Researcher: The target is an ArsR family transcriptional regulator from Thermofilaceae.

Target sequence: MRAGGSYSASDDIEEEFASLVPRRSQGYLRVFVFFVKKYLEDPSQAFSAYAVEKEVASVSRARPILDWLARKGYLKVVEAGPVTYYRLNTEKRIVRLILDLFKQS

Starting nanobody, numbered sequentially along the chain: EVKLVESGGGLVQPGGSLRLSCAASGSTSSIWIMGWYRQTPGKQRDLVADITTGGFTVYGDSVKGRFTISRDNTKNTVYLQMNSLKPEDTAVYYCYGETISDIEYWGQGTQVTVSS

Predicted starting complex, target first:
């Protein structure tokens, strides 16, 4: 994404989506979009709740959000003993549509 | 209307490879997902692989790591590279296309037989 004196179409798409949800629900959107953007960088990436909390500034407690997104099918759990990792569920139809949208932005 | 035409099926030894192709013609700009299903007698069609216009893929569990789907949007053609074929891959393979509005198009099917 470009910084400085121009806008990013991907950032514009995220902000448009954020306007559709109540403030208290925006963390769910921000975490989901984080996974979308990370997948576009490298499809093999998976993240723990700790990593999400460090990278998504508006989210202080990621585990409930991650577990909810996994229950709804937007993320997959990559189970690993005492630490749970999550990655984007690219088998879900709406996730695939969102990926196409963000790629073209 | 969309027409899907498959090619590339046949008989192959276990461990061998085949490449399937499927060309779409007609109102192809509406086709978001293209891919392949397979069917053995008495069973439902199972997803083998599909791919979006943007290149995002889904694979059936039994083919992950052995099959690769790709798509040429300029030719409206999808390809399935099938490596390390096993007898259980024997089936009729159907090309499949789908619009965002859930309209589905199916090819006529091509037989793949893996036998020693």
């Amino acid at each position: 994404m470009r910084a400085g004196g121009s806008y990013s179409a991907s950032d514009d798409i995220e902000e448009e989506f954020a306007s559709l949800v109540p403030r208290r629900s925006q963390g769910y959107l921000r975490v989901f979009v984080f996974f979308v953007k990370k997948y576009l960088e490298d499809p093999s990436q998976a993240f723990s709740a700790y990593a999400v909390e460090k990278e998504v500034a508006s989210v202080s407690r990621a585990r409930p959000i991650l577990d909810w997104l996994a229950r709804k099918g937007y993320l997959k759990v990559v189970e690993a003993g005492p630490v749970t990792y999550y990655r984007l569920n690219t088998e879900k139809r709406i996730v695939r549509l969102i990926l196409d949208l963000f790629k073209q932005s | 209307e969309v027409k899907l035409v498959e090619s590339g099926g046949g008989l192959v030894q276990p461990g061998g490879s085949l490449r399937l192709s499927c060309a779409a013609s007609g109102s192809t700009s509406s086709i978001w997902i293209m891919g392949w299903y397979r069917q053995t007698p008495g069973k439902q069609r199972d997803l083998v692989a599909d791919i979006t216009t943007g290149g995002f893929t889904v694979y059936g569990d039994s083919v992950k790591g052995r099959f690769t789907i790709s798509r040429d949007n300029t030719k409206n053609t999808v390809y399935l590279q099938m490596n390390s074929l096993k007898p259980e891959d024997t089936a009729v393979y159907y090309c499949y296309g789908e619009t965002i509005s859930d309209i589905e198009y199916w090819g006529q099917g091509t037989q793949v037989t893996v036998s020693s």

Modeller: All structures and binding effects here are computed, not measured.

Researcher: What happens with tyrosine in place of Thr57 in the binder's CDR2, and tryptophan in place of Tyr96 in CDR3?

Modeller: Computed binding goes up, and this variant becomes the running best. Trp96 rests against target Arg93, where tyrosine made no lasting contact, while position 57 still only grazes target Arg96. Binder Ile33, Tyr37 and Asp50 also engage Arg93. Trp32 loses its packing with Arg96, and Phe56 and Thr99 each lose a backbone hydrogen bond. Enclosing Arg93 may explain the gain, but neither substitution is tested alone.

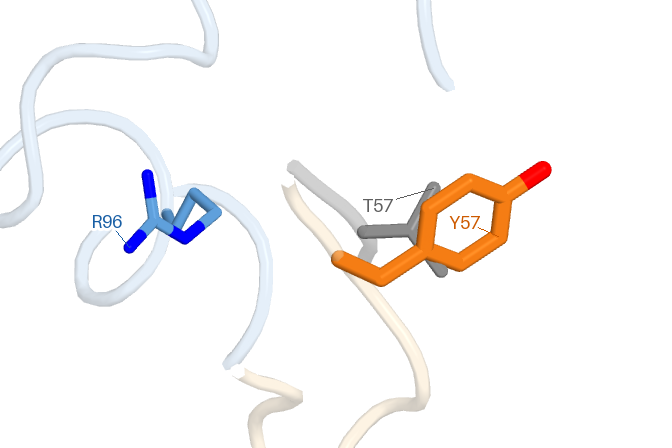
Tyrosine in place of Thr57 near target Arg96, with the old side chain gray, the new one orange and the target blue. Only one of the repeated predictions is pictured each time, with dashes for its possible hydrogen bonds; the text counts only contacts that most of the models share.

Researcher: And lysine in place of Asp50, in CDR2?

Modeller: That is predicted to be strongly deleterious. Asp50 forms salt bridges with target Arg93 and Arg96, and the variant has no reliable bound structure. A positive charge beside two arginines probably turns attraction into repulsion.

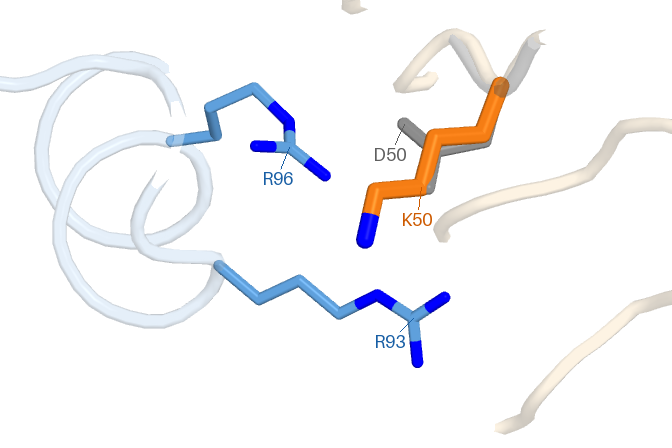
Lysine in place of Asp50, overlaid on the earlier pose, with target Arg93 and Arg96.

Researcher: What about aspartate in place of the binder's Trp96?

Modeller: Computed binding goes down sharply, and the complex cannot be modelled with confidence. Aspartate might seem a natural partner for target Arg93, but this spot appears to need a broad ring against the arginine more than an opposite charge.

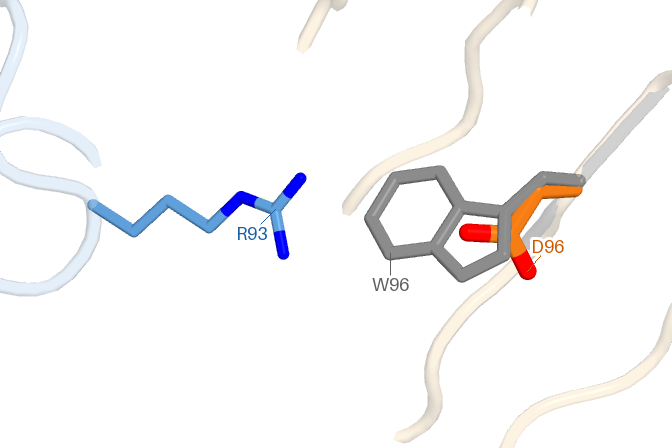
Aspartate in place of Trp96, overlaid on the earlier pose, with target Arg93.

Researcher: In CDR1, how do aspartate in place of Trp32 and glutamate in place of Ile33 fare?

Modeller: They come out far behind in the prediction, with no dependable placement. Both original residues lie against target Arg93, and Trp32 also meets Leu97. Trading that nonpolar surface for neighboring charges, which are costly to strip of water, may be responsible.

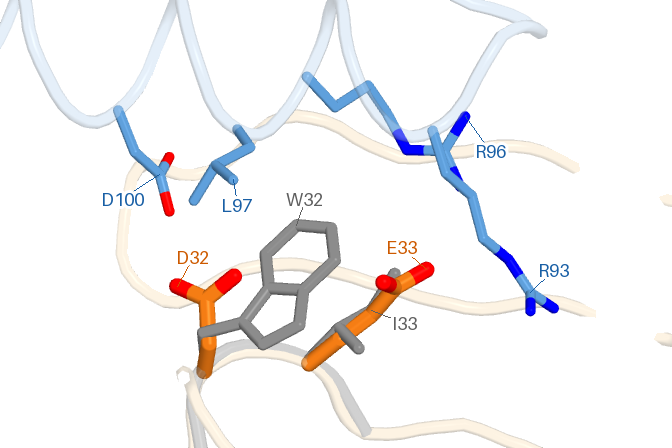
Aspartate in place of Trp32 and glutamate in place of Ile33, overlaid on the earlier pose, with target Arg93 and Leu97.

Researcher: And isoleucine in place of Asp50, with leucine in place of Gly54, both in CDR2?

Modeller: Computed binding goes down steeply, leaving the binder's position uncertain. Isoleucine cannot form Asp50's salt bridges. Leucine may also disturb the loop where Gly54's backbone hydrogen-bonds to target Asp100 and Lys103. The two effects cannot be separated here.

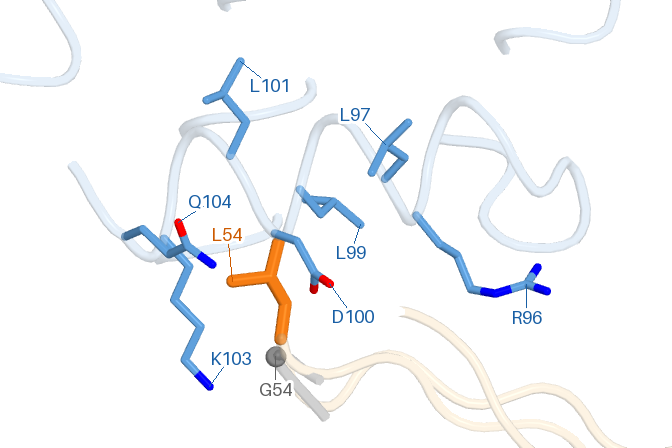
Leucine in place of Gly54, overlaid on the earlier pose, with target Asp100, Lys103 and Gln104.

Researcher: What about phenylalanine in place of Trp32, with threonine back in place of Tyr57?

Modeller: The pair is predicted to be highly deleterious, and no convincing complex emerges. Trp32 covers target Arg93 and Leu97, whereas Tyr57 only brushes Arg96. Since phenylalanine stays aromatic and threonine restores the starting residue, the contacts do not explain so large a loss.

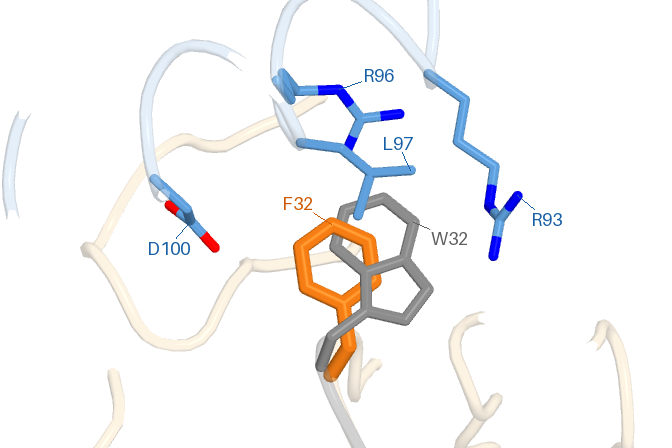
Phenylalanine in place of Trp32, with target Arg93, Arg96, Leu97 and Asp100.

Researcher: In CDR2, what follows from alanine in place of Thr53 and glutamine in place of Phe56?

Modeller: That variant comes out far behind in the prediction and has no trustworthy bound arrangement. Thr53 hardly reaches target Asp100, but Phe56 nestles among target Tyr39, Leu40, Arg96, Leu99, Asp100 and Lys103. Polar glutamine probably suits this partly hydrophobic patch poorly, though the alanine may contribute.

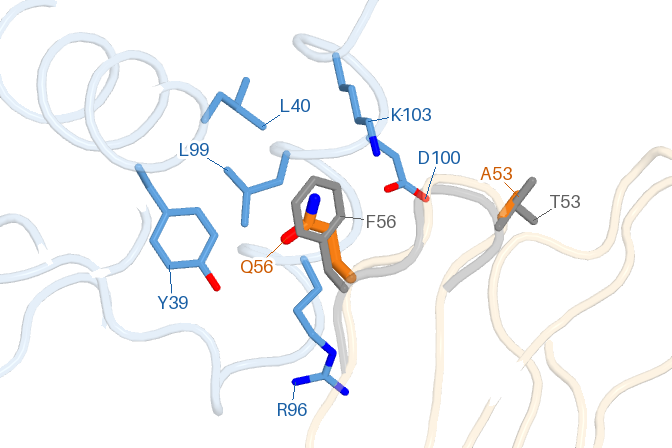
Glutamine in place of Phe56 and alanine in place of Thr53, with target Tyr39, Leu40, Leu99 and Asp100.

Researcher: And alanine in place of Val58, further along CDR2?

Modeller: It is predicted to be beneficial and joins the running best. Valine sits against target Glu91 and Arg96, which alanine scarcely touches. The binder's Phe56 regains a backbone hydrogen bond to Arg96, while its Glu98 loses a salt bridge to Arg93. The smaller side chain may let CDR2 settle more favorably.

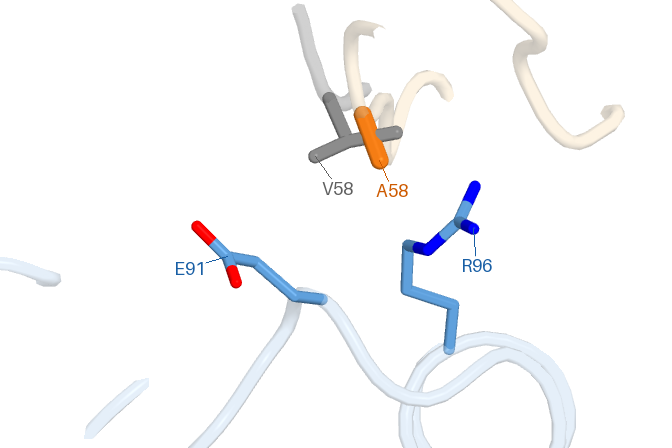
Alanine in place of Val58, with target Glu91 and Arg96.

Researcher: What about threonine in place of Trp32 in CDR1, and serine in place of Glu98 in CDR3?

Modeller: This comes out ahead in the prediction, so both enter the running best. Thr32 gives up tryptophan's packing on target Arg93 and Leu97, only skimming Leu97 and Asp100. Position 98 has no persistent contact before or after. Binder Thr53 gains a backbone hydrogen bond to Asp100 and Ala58 closes against Arg96, although Phe56 loses its backbone bond again. The benefit may come from CDR2 reseating, and neither substitution can be credited alone.

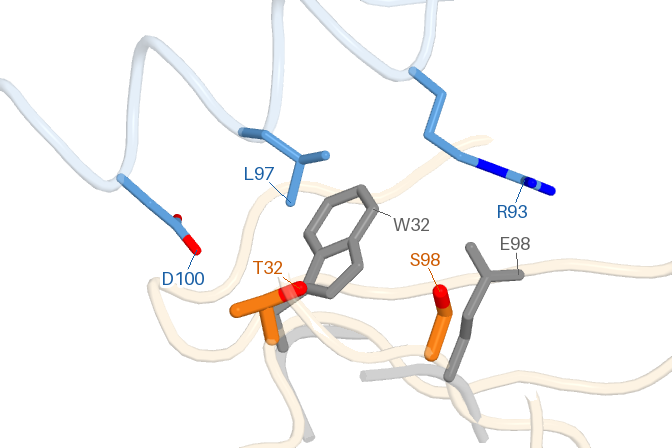
Threonine in place of Trp32 and serine in place of Glu98, with target Arg93, Leu97 and Asp100.

Researcher: How about glutamate in place of Asp50, with tyrosine in place of Gly54?

Modeller: Computed binding goes down. Glu50 keeps both arginine salt bridges. Tyr54 adds packing against target Asp100, Lys103 and Gln104, but loses the backbone hydrogen bond to Lys103. That bond may matter more than the added surface, or the longer acid may fit less well.

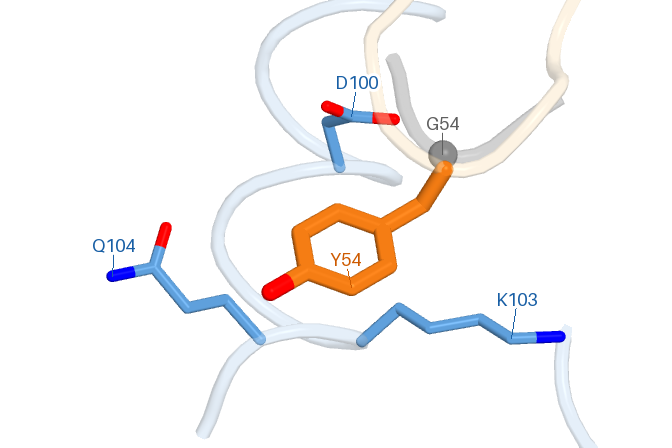
Tyrosine in place of Gly54, with target Asp100, Lys103 and Gln104.

Researcher: And in the same loop, threonine in place of Gly55, with tyrosine in place of Phe56?

Modeller: Together they are predicted to be deleterious. Position 55 stays in slight contact with target Asp100. Tyr56 retains the ring's partners except target Leu40. Its hydroxyl may be unwelcome near that leucine, or threonine may restrict the loop.

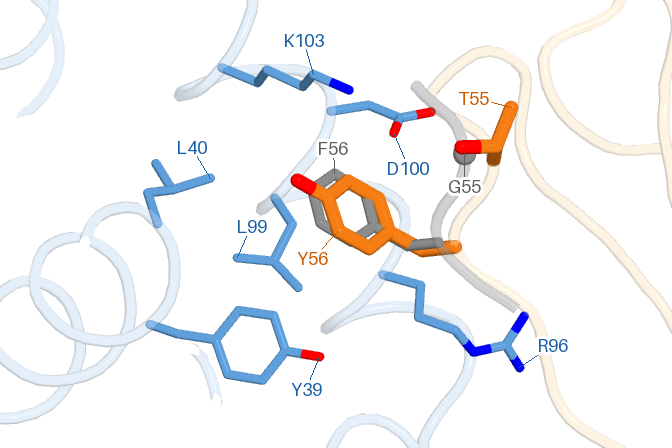
Tyrosine in place of Phe56 and threonine in place of Gly55, with target Tyr39, Leu40, Leu99 and Asp100.

Researcher: What does proline in place of Gly54 do?

Modeller: It comes out far behind in the prediction, without a credible docked structure. Glycine's backbone bonds to target Asp100 and Lys103. Proline lacks an amide hydrogen and restricts backbone angles, so it probably cannot preserve that arrangement.

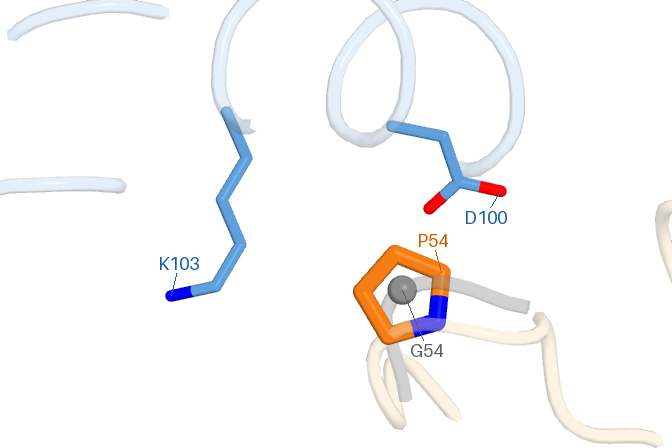
Proline in place of Gly54, with target Asp100 and Lys103.

Researcher: And arginine in place of Thr52, also in CDR2, with leucine in place of Phe56?

Modeller: Computed binding goes down greatly, and the binding geometry is unresolved. Thr52 fits against target Arg96 and Asp100 and hydrogen-bonds to the latter. Arginine could crowd that space and repel Arg96, while leucine offers less surface than Phe56's ring. Either could account for the loss.

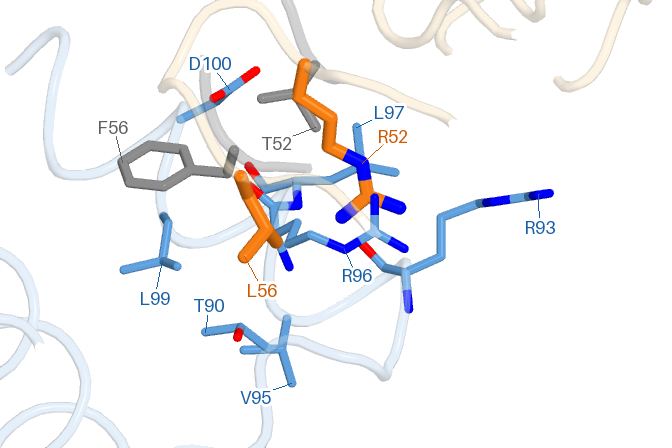
Leucine in place of Phe56 and arginine in place of Thr52, overlaid on the earlier pose, with target Arg96, Leu99 and Asp100.

Researcher: What about methionine in place of Phe56, alone?

Modeller: It is predicted to be strongly deleterious. Methionine still meets target Arg96, Leu99 and Lys103, but packing with Tyr39, Leu40 and Asp100 disappears. This suggests that being hydrophobic is insufficient, and that the flat ring is needed to span the patch.

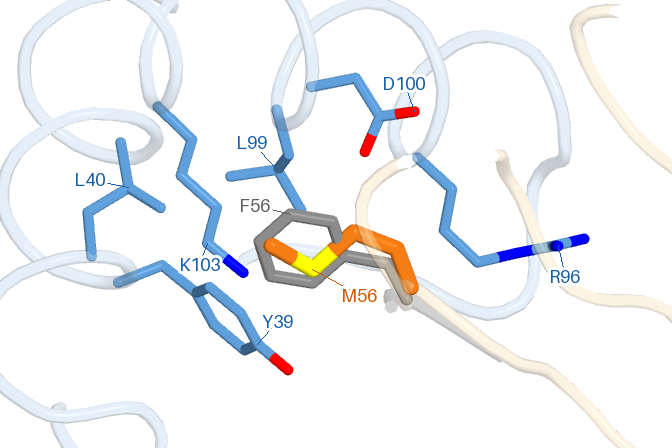
Methionine in place of Phe56, with target Tyr39, Leu40, Arg96, Leu99, Asp100 and Lys103.

Researcher: And lysine in place of Asp50, with tryptophan in place of Phe56?

Modeller: The variant comes out far behind in the prediction and cannot be placed reliably. Lysine alone did similar damage earlier, presumably by opposing target Arg93 and Arg96. We therefore learn little about whether tryptophan fits Phe56's patch.

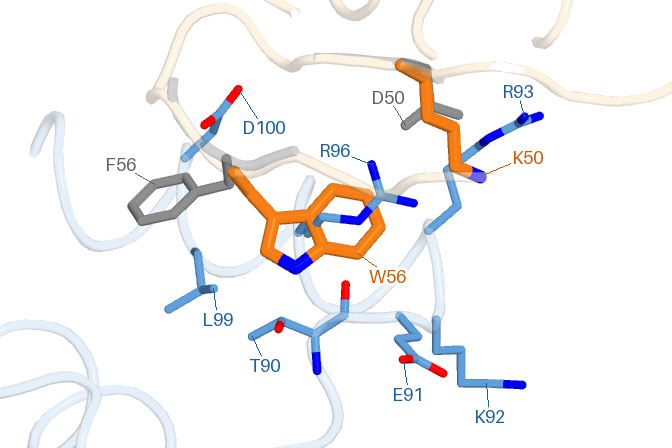
Tryptophan in place of Phe56 and lysine in place of Asp50, overlaid on the earlier pose, with target Arg93, Arg96 and Leu99.

Researcher: How does isoleucine in place of Gly54 fare?

Modeller: Computed binding goes down a long way. Like tyrosine, isoleucine leans on target Asp100, Lys103 and Gln104, keeping the backbone bond to Asp100 but losing the one to Lys103. The loop probably favors a shape that glycine adopts easily and a branched residue strains.

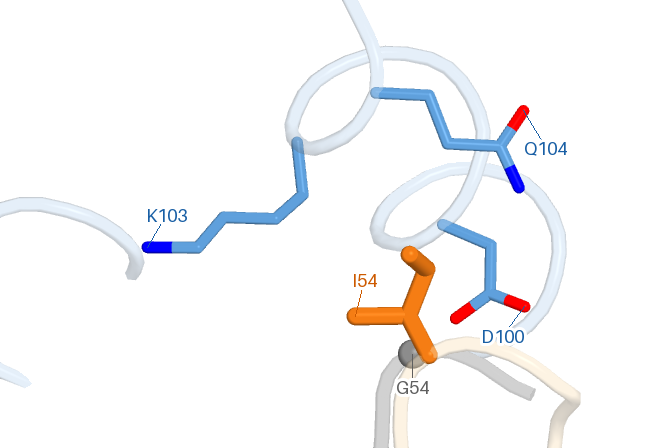
Isoleucine in place of Gly54, with target Asp100, Lys103 and Gln104.

Researcher: What about phenylalanine in place of Ile33, with glycine in place of Phe56?

Modeller: That is predicted to be severely deleterious, with no well-defined complex. Glycine removes the ring that reaches target Tyr39, Leu40 and Leu99, a likely cost. Phenylalanine might also disturb Ile33's fit against Arg93, but its share is unknown.

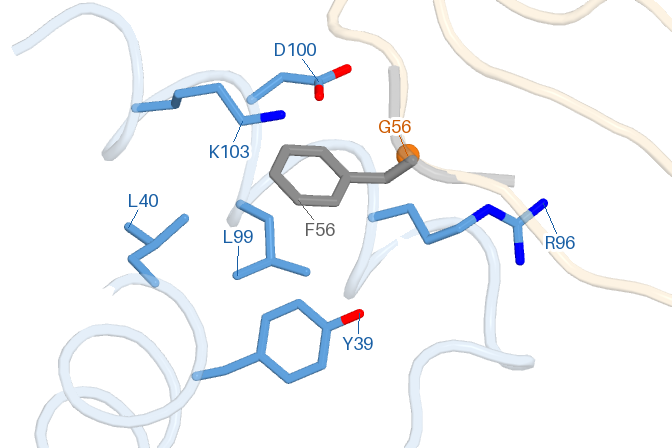
Glycine in place of Phe56, with target Tyr39, Leu40 and Leu99.

Researcher: And aspartate in place of Thr52?

Modeller: It comes out far behind in the prediction, and no bound orientation is convincing. Threonine's hydroxyl can donate a hydrogen bond to target Asp100. Aspartate instead brings a like charge, whose repulsion probably outweighs any attraction to target Arg96.

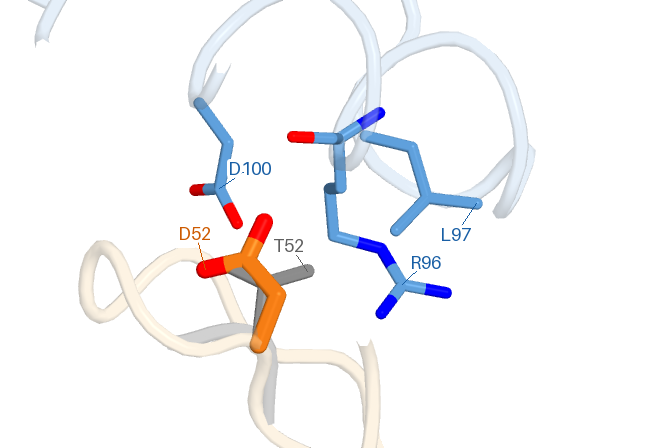
Aspartate in place of Thr52, overlaid on the earlier pose, with target Arg96, Leu97 and Asp100.

Researcher: Which design is best overall?

Modeller: The one carrying Thr32, Tyr57, Ala58, Trp96 and Ser98. It comes out far ahead of the start in the prediction, with moderate confidence in its interface.

Its sequence: EVKLVESGGGLVQPGGSLRLSCAASGSTSSITIMGWYRQTPGKQRDLVADITTGGFYAYGDSVKGRFTISRDNTKNTVYLQMNSLKPEDTAVYYCWGSTISDIEYWGQGTQVTVSS

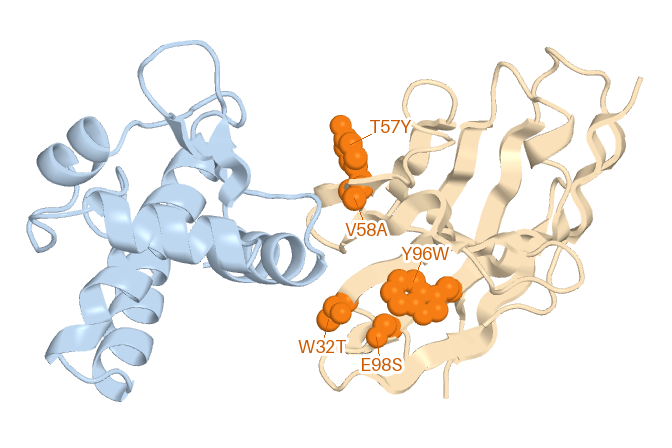
The whole final complex, with the target pale blue, the binder pale orange and side chains that differ from the start as orange spheres.

Researcher: What does this target want from a binder?

Modeller: The predictions favor a close fit to the target helix running from Arg93 to Lys103, largely through CDR2. They favor an acid at binder position 50 for Arg93 and Arg96, and a small hydrogen-bond donor, threonine, at 52 for Asp100. Glycine is preferred at 54, with its backbone bonds to Asp100 and Lys103, and phenylalanine at 56 for the patch around Tyr39, Leu40 and Leu99.

In the best model, binder Trp96 and Ile33 give Arg93 aromatic and nonpolar packing, framework Tyr37 hydrogen-bonds to it, and framework Lys64 pairs with target Glu91. Small alanine is favored at 58, and position 32 need not be bulky, at least alongside Ser98. The predictions argue against positive charge at 50, aspartate at 52 or 96, bulk or proline at 54, and giving up the phenyl ring at 56.